# Side-chain replacements in a minibinder against a universal stress protein

The target was a universal stress protein from Gammaproteobacteria: MDKILVPVDGSDQSAKAAQWASRLAAQLGASLTLLHVHHVPGSEALGLNSLERSEIDQIERRIAGPSFAKARALMDSSVNAETLVGIGEPADEIVALAKKHGATLIVMGTRGQSLAREILLGSVSEKVIRHAHCAVTVVR

The starting binder had 64 residues: MSDYRAIVEFLDEDGGEVILVLPGPRVSKEELTRRAERYLRAHARAVFGVSIDELPYEFRIEER

The two are predicted to dock like this:
């Protein structure tokens, strides 16, 4: 069974990617997981082991929740997405969690793709494409 | 055996570009083509309600 992972960050492009992924999940009979990576530079990530559970829960609710909600607003209503939160460098976390959770496809949006029809992939999507072990769809 | 990837490019219903990239380590070009076609067919039906024969797309395989 296909497992689709969709990184979301609250942007319109990540919400469009979730919409695409939900239509595809319905067509493939795939499961879909929304992933939010809270970007924490390496030095702050080392301090995360000292965070209390209530602080981690608040990060999930306050930071990840709006990103999930924006994506769900555009998604196919027949698709029930699970949610997952990662903390760290976005591209690294996306690749690692995709592998850990057995994702067969990553669907993500891009940023800065505007006027010239030339494709400028975001730095996160470029790194994911380069390092992912599974298929990657980029929606613009 | 060289690592390959398949790249499929097409336009969505709003004219936005969609790029599908499949890694192909330890699989033949024929298998990679079959996998790409499976995803492309699903994309075409999910988004456009059409078969892949009706969706303009570009397909290539390249070495990583």
């Amino acid at each position: 069974m296909d497992k689709i992972l969709v990184p979301v960050d609250g942007s319109d492009q990540s919400a469009k990617a979730a919409q695409w992924a939900s239509r595809l999940a319905a067509q493939l009979g795939a499961s879909l997981t929304l992933l939010h990576v809270h970007h924490v530079p390496g030095s702050e990530a080392l301090g995360l082991n000292s965070l209390e559970r209530s602080e981690i829960d608040q990060i999930e609710r306050r930071i990840a929740g709006p990103s999930f909600a924006k994506a769900r607003a555009l998604m196919d209503s027949s698709v029930n997405a699970e949610t997952l939160v990662g903390i760290g460098e976005p591209a690294d976390e996306i690749v690692a969690l995709a592998k850990k959770h057995g994702a067969t496809l990553i669907v993500m949006g891009t940023r800065g793709q505007s006027l010239a029809r030339e494709i400028l992939l975001g730095s996160v999507s470029e790194k994911v494409i380069r390092h992912a072990h599974c298929a990657v769809t980029v929606v613009r | 055996m060289s690592d390959y990837r398949a790249i499929v490019e097409f336009l969505d219903e709003d004219g936005g570009e969609v790029i599908l990239v499949l890694p192909g380590p330890r699989v033949s070009k024929e298998e990679l083509t079959r996998r790409a076609e499976r995803y492309l067919r699903a994309h075409a039906r999910a988004v456009f309600g059409v078969s892949i024969d009706e969706l303009p797309y570009e397909f290539r395989i390249e070495e990583r």

The site comprised a target strand (A135 to V139, followed by R140), a helical face (K16, W20, R23, L24, Q27 and L28), and nearby residues including D2, I119, L121 and I129. The binder paired its second strand with the target strand and laid its first helix against the helical face.

All structures and binding effects here are a prediction model's presumably sensible guesses, and none was measured. Each design was compared with the incumbent, the best design up to that point. Below, residues belong to the binder unless marked as the target's.

## 1. R38→Q

R38, in the first helix, formed a salt bridge with target D2. The replacement gave a poorer predicted binder and was dropped. Q38 found no lasting partner, and F10, Y39 and R45 each lost a packing contact. The charge pair may have helped to position the helix.

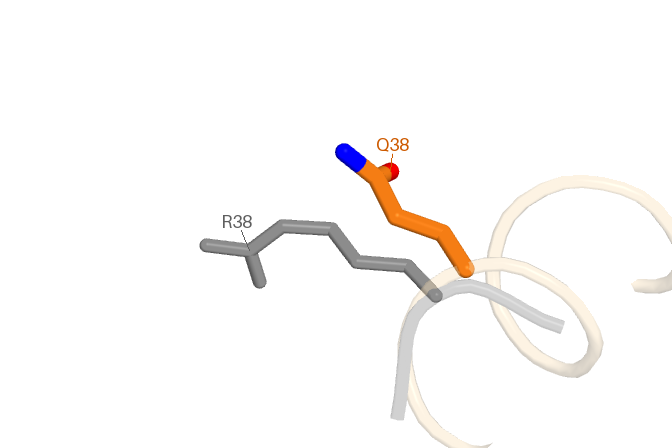
R38→Q, with the old binder overlaid on the new pose, the old side chain gray and the new one orange; target residues, blue in close-ups, are too distant to appear. Each close-up shows one of several predicted models, with close polar atoms joined by dashes; the text goes by what most predictions agree on, which may be fewer bonds.

## 2. V47→M

V47, also in the first helix, rested against target W20. Methionine was predicted to be advantageous, and this design became the incumbent. M47 kept that contact and added target R23, probably because its longer, flexible side chain reached further across the helical face.

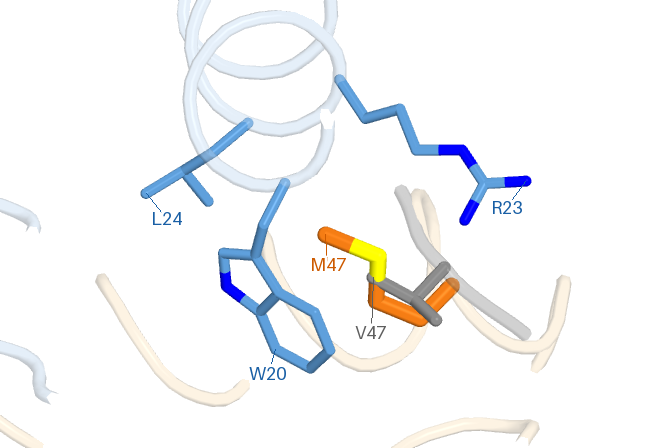
V47→M beside target W20, R23 and L24.

## 3. E17→P

E17, in the second strand, held target R140 through a backbone hydrogen bond and a salt bridge. The proline design was superior by the score and was carried forward.

Both bonds disappeared, as did the salt bridge from E13 to target R23. Instead, P17 packed against target I119, and I19 against target V138. The added nonpolar contact, perhaps with a stiffer backbone, apparently outweighed the polar losses.

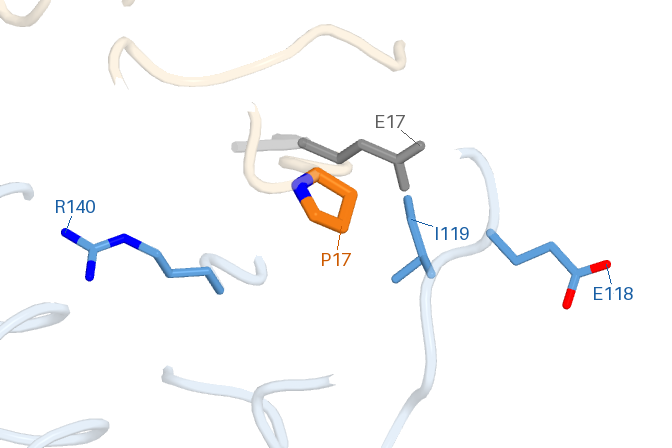
E17→P with target E118, I119 and R140.

## 4. E13→M

The loop residue E13 now had no stable target contact. Replacing it was predicted to be very damaging, so the incumbent stayed. M13 found no partner either. R64 gained a hydrogen bond to the backbone of target R130, while I19 and Y39 lost packing. Local contacts did not explain so large an effect.

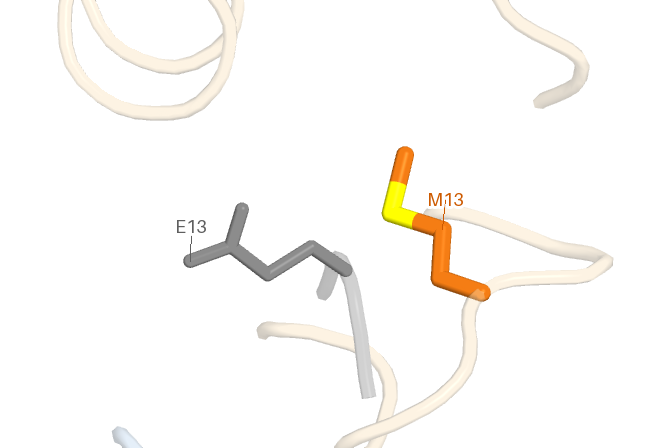
E13→M, with the old binder overlaid on the new pose and no target residue near enough to draw.

## 5. I19→L

I19, in the second strand, touched target I119 and V138 and shared a backbone hydrogen bond with the latter. Leucine was predicted to be tolerated, but made little difference and was not kept. L19 preserved the bond and shifted its packing to target L121, seemingly an even trade.

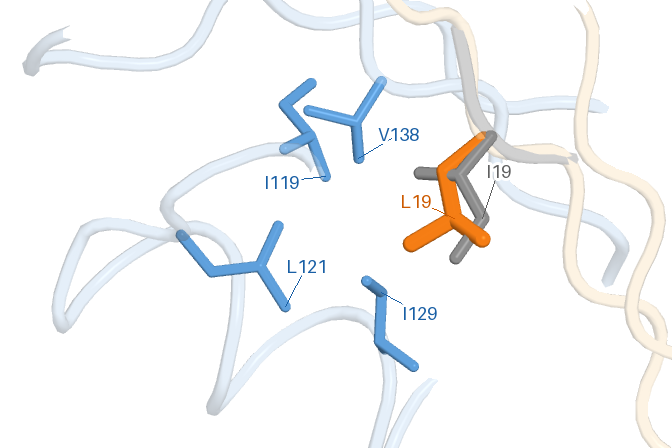
I19→L among target I119, L121, I129 and V138.

## 6. D14→Q

D14 sat in a loop without a steady target partner. By the score, this design was about level with the incumbent, which remained. Q14 only grazed target K16, presumably too lightly to matter.

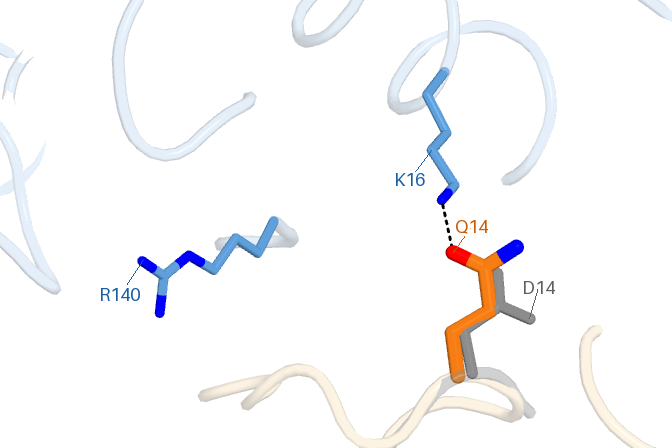
D14→Q near target K16 and R140.

## 7. R5→N + L20→V + V21→P + Y39→W

R5, in the first strand, brushed target I129, and L20 lightly touched the target strand. V21 packed against target I129 and hydrogen-bonded to the backbone of target V136. Y39 contacted target D2, L28, T104, L105 and A135.

The combination was a far poorer predicted binder and was discarded. It could not be placed reliably on the target. Proline lacks the amide hydrogen used in strand pairing, making V21→P a plausible cause, though no replacement was isolated.

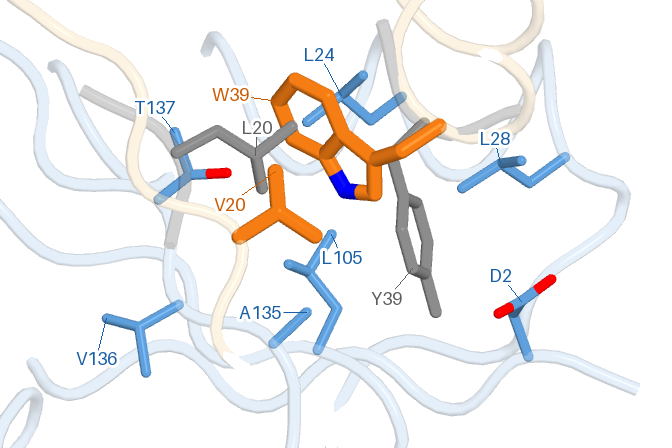
Y39→W and L20→V overlaid on the earlier design's pose, near target D2, L28, L105 and A135.

## 8. V18→E

V18, in the second strand, lay against target V139. Glutamate was far inferior by the score and was rejected. E18 did form a backbone hydrogen bond with target V138 and a salt bridge with target R140, while Y39 lost its packing against target D2. Putting a charge in a nonpolar spot probably cost more than the new bonds returned.

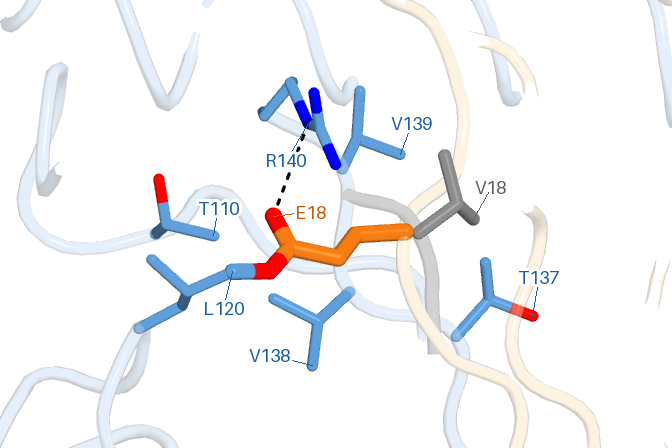
V18→E beside target V138, V139 and R140.

## 9. P17→M + V21→T + R38→A + R45→A

In the strand, P17 touched target I119, and V21 engaged target I129 and V136. In the helix, R38 paired with target D2, and R45 leaned on target Q27.

Together the replacements were predicted to be severely damaging, and none was kept. No trustworthy bound arrangement emerged. Losing the R38 salt bridge may have contributed, as in design 1, but the effects could not be separated.

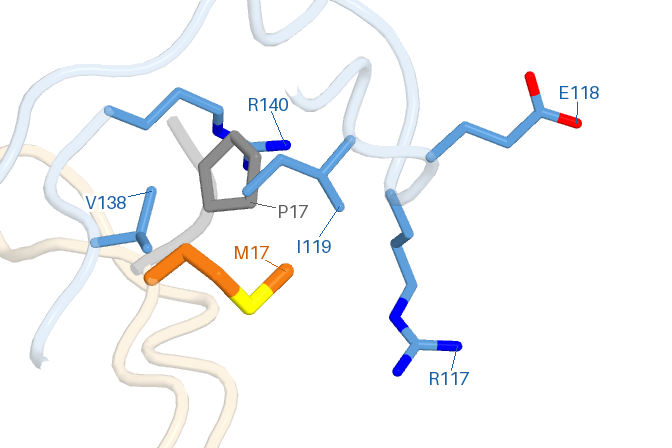
P17→M with target R117, E118, I119, V138 and R140.

## 10. D12→N + E13→D + A42→I + A46→E

D12, in the first strand, packed against target W20, while E13 had no steady partner. In the helix, A42 touched target L28, and A46 touched target R23 and L24. This was a much poorer predicted binder, leaving the incumbent in place.

N12 and D13 made only faint contacts, I42 still met target L28, and E46 moved to target Q27. Y39 lost its hold on target D2. Larger side chains may have displaced the helix, although the other replacements could also have mattered.

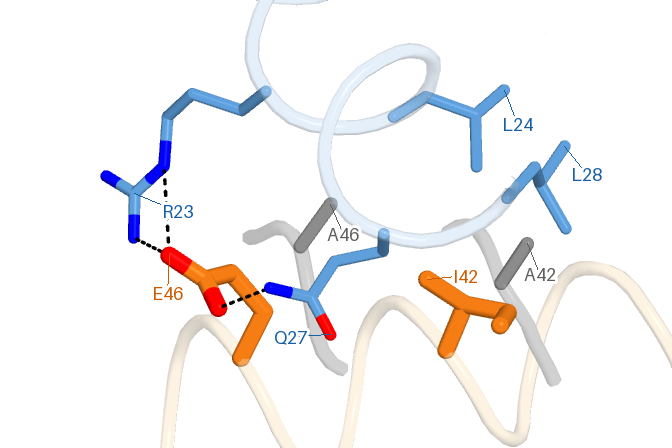
A46→E and A42→I facing target R23, L24, Q27 and L28.

## 11. E9→P

E9, in the first strand, only skimmed target I119. The design was markedly inferior by the score and was set aside. P9 made no stable contact, and both I19 and Y39 lost packing. Proline probably disturbed the binder's own sheet, which supported the interface.

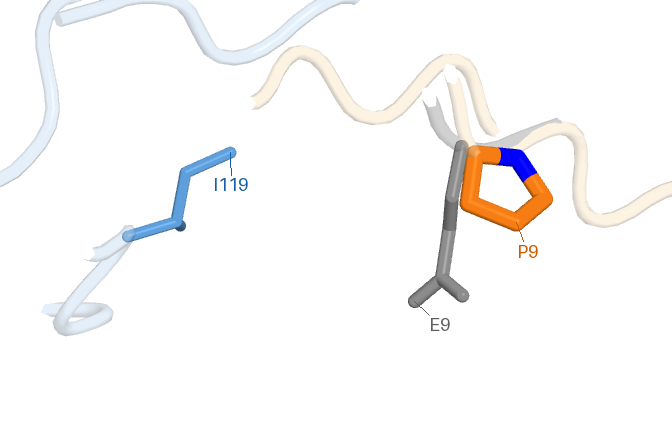
E9→P near target I119.

## 12. I7→R + P25→K

Neither I7, in the first strand, nor P25, in a loop, touched the target consistently. The pair of replacements was predicted to be advantageous and joined the incumbent. R7 and K25 had no steady partners either, though A46 regained a contact with target Q27. The contacts offered no clear explanation, and neither replacement could be credited alone.

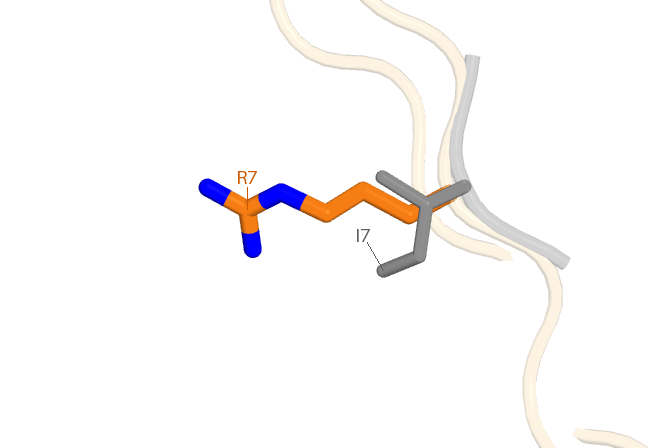
I7→R, with no target residue close enough to draw.

## 13. R5→T + P17→N + I19→Y + R45→Q

In the incumbent, R5 grazed target I129 and R130, and P17 rested on target R140. I19 bonded to the backbone of target V138, and R45 touched target Q27. A far poorer predicted binder resulted, and it was dropped.

Y19 and Q45 preserved the old contacts, T5 had none, and N17 made a backbone hydrogen bond with target R140. However, F10 and D12 parted from target W20, and V18 from target V139. That lost packing may explain the decline.

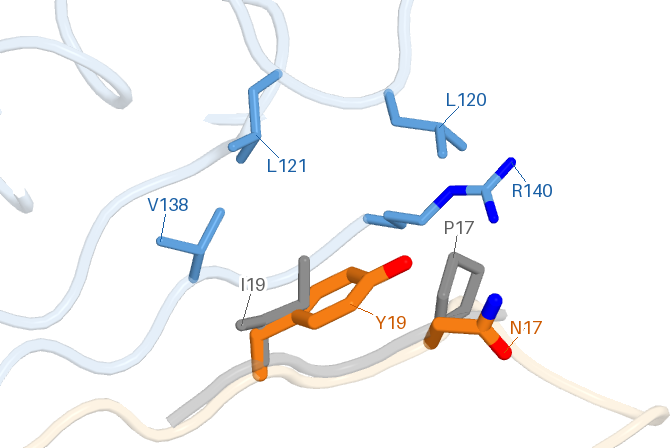
I19→Y and P17→N with target L120, L121, V138 and R140.

## 14. I19→Y + L20→I + V21→L + H43→P

I19 and V21 made backbone hydrogen bonds with target V138 and V136, with L20 in light contact between them. H43 packed against target W20, L24 and T137 and hydrogen-bonded to the last.

The set was predicted to be highly damaging and was not retained. Its placement on the target was uncertain. Proline could have both distorted the helix and removed the histidine's contacts, but it was not tested alone.

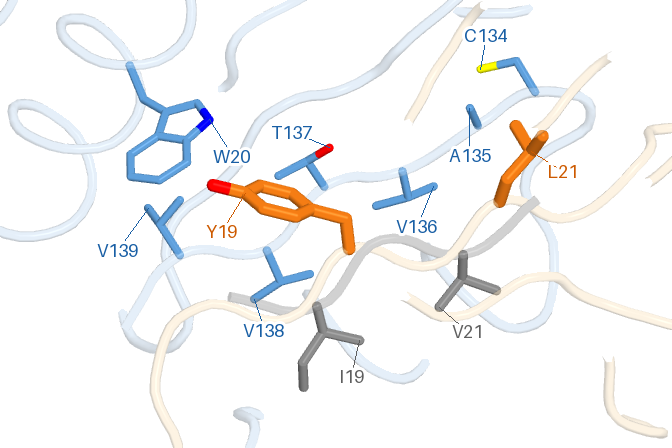
I19→Y and V21→L overlaid on the earlier design's pose, beside target W20 and C134 to V139.

## 15. I19→V

I19 was linked to target V138 through its backbone. Valine was predicted to be tolerated, with essentially no change, so isoleucine stayed. V19 kept the hydrogen bond, although M47 lost contact with target L24. As with leucine, a similar aliphatic side chain seemed sufficient.

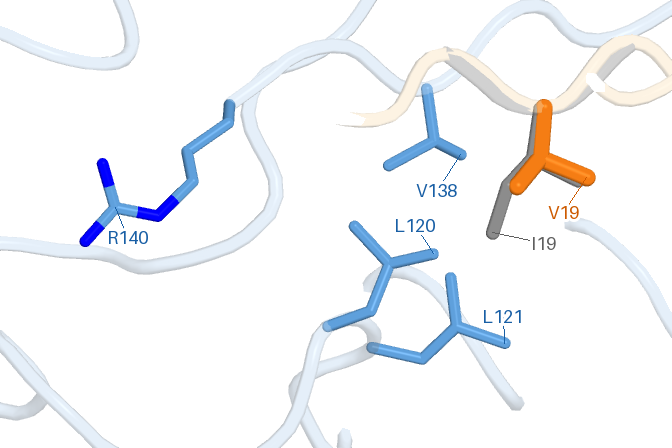
I19→V with target L120, L121, V138 and R140.

## 16. M47→V + V50→I

M47 spanned target W20, R23 and L24, whereas the loop residue V50 had no lasting contact. This design was inferior by the score, and the incumbent held. V47 scarcely reached target R23, I50 found no partner, and D12, V18 and P23 lost packing. The result fitted the benefit of methionine in design 2, though V50→I may have contributed.

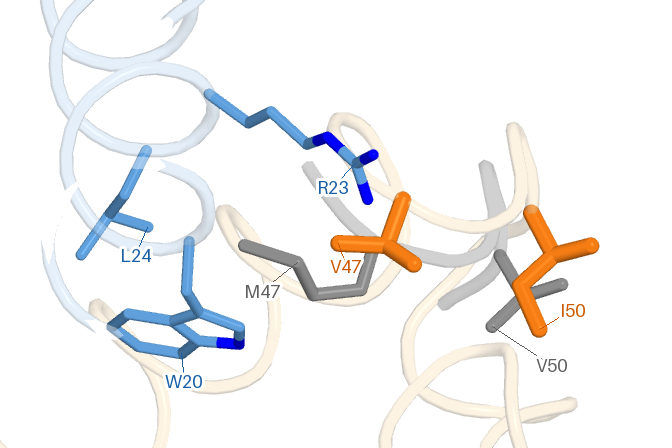
M47→V and V50→I with target W20, R23 and L24.

## 17. G16→D + I19→L + L22→V + Y39→L

In the second strand, G16 lacked a steady partner, I19 bonded to target V138, and L22 touched target A135. Y39 hydrogen-bonded to target D2 and T104 and packed against target L105 and A135. The combination was a better predicted binder and became the incumbent.

D16 formed salt bridges with target K16 and R140. L19 kept the backbone bond and packed against target I119 and L121, V22 still met target A135, and L39 made only slight contacts. L11 and P17 also gained packing on target R117 and E118, respectively.

The new charge pairs and loop contacts plausibly outweighed the loss of tyrosine. I19→L alone had earlier been neutral, and no single replacement could take the credit.

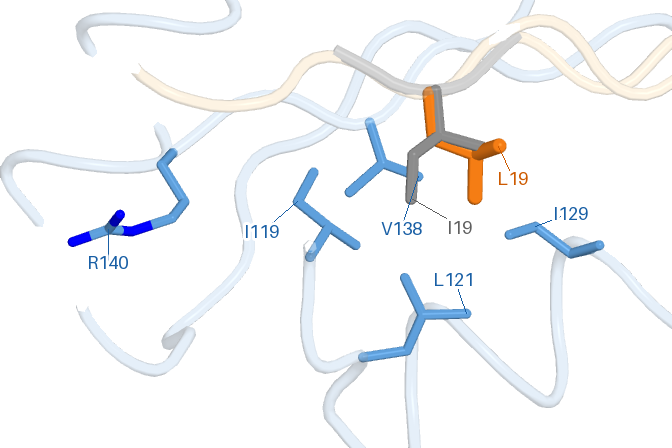
I19→L among target I119, L121, I129, V138 and R140.

## The final design

Design 17 was the best overall and a far better predicted binder than the start, with a confidently modelled interface. It carried I7→R + G16→D + E17→P + I19→L + L22→V + P25→K + Y39→L + V47→M.

Final sequence: MSDYRARVEFLDEDGDPVLLVVPGKRVSKEELTRRAERLLRAHARAMFGVSIDELPYEFRIEER

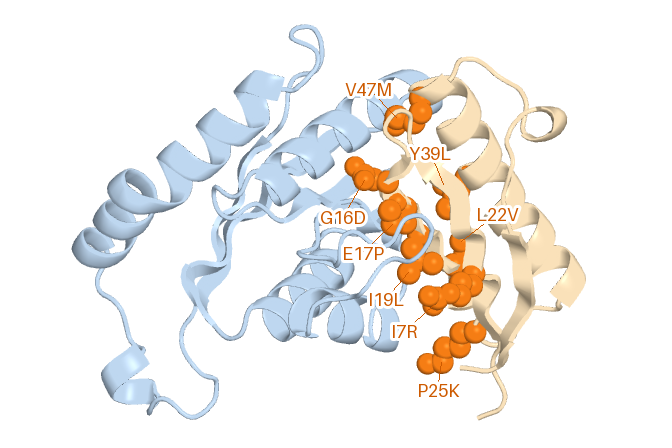
The final complex, with the target pale blue, the binder pale orange and side chains that differ from the start as orange spheres.

## What this target wants from a binder

The predictions favored a strand paired with target V138 and V136 through the backbones of positions 19 and 21. Position 19 accepted isoleucine, leucine or valine, while valine at 18 and proline at 17 each outperformed glutamate. The best design also placed aspartate at 16, between target K16 and R140.

On the target's helical face, they favored methionine's long nonpolar side chain at 47, which joined F10, D12, V18 and H43 around target W20. Alanines remained at 42 and 46, and positively charged R38 paired with target D2. Tyrosine at 39 was dispensable in the final combination.

The predictions argued against glutamate at 18, glutamine at 38, proline at 9 and, for unclear reasons, methionine at 13. Proline at 21 or 43, tyrosine at 19 and larger residues at 42 and 46 also looked risky, though only on the evidence of combined replacements.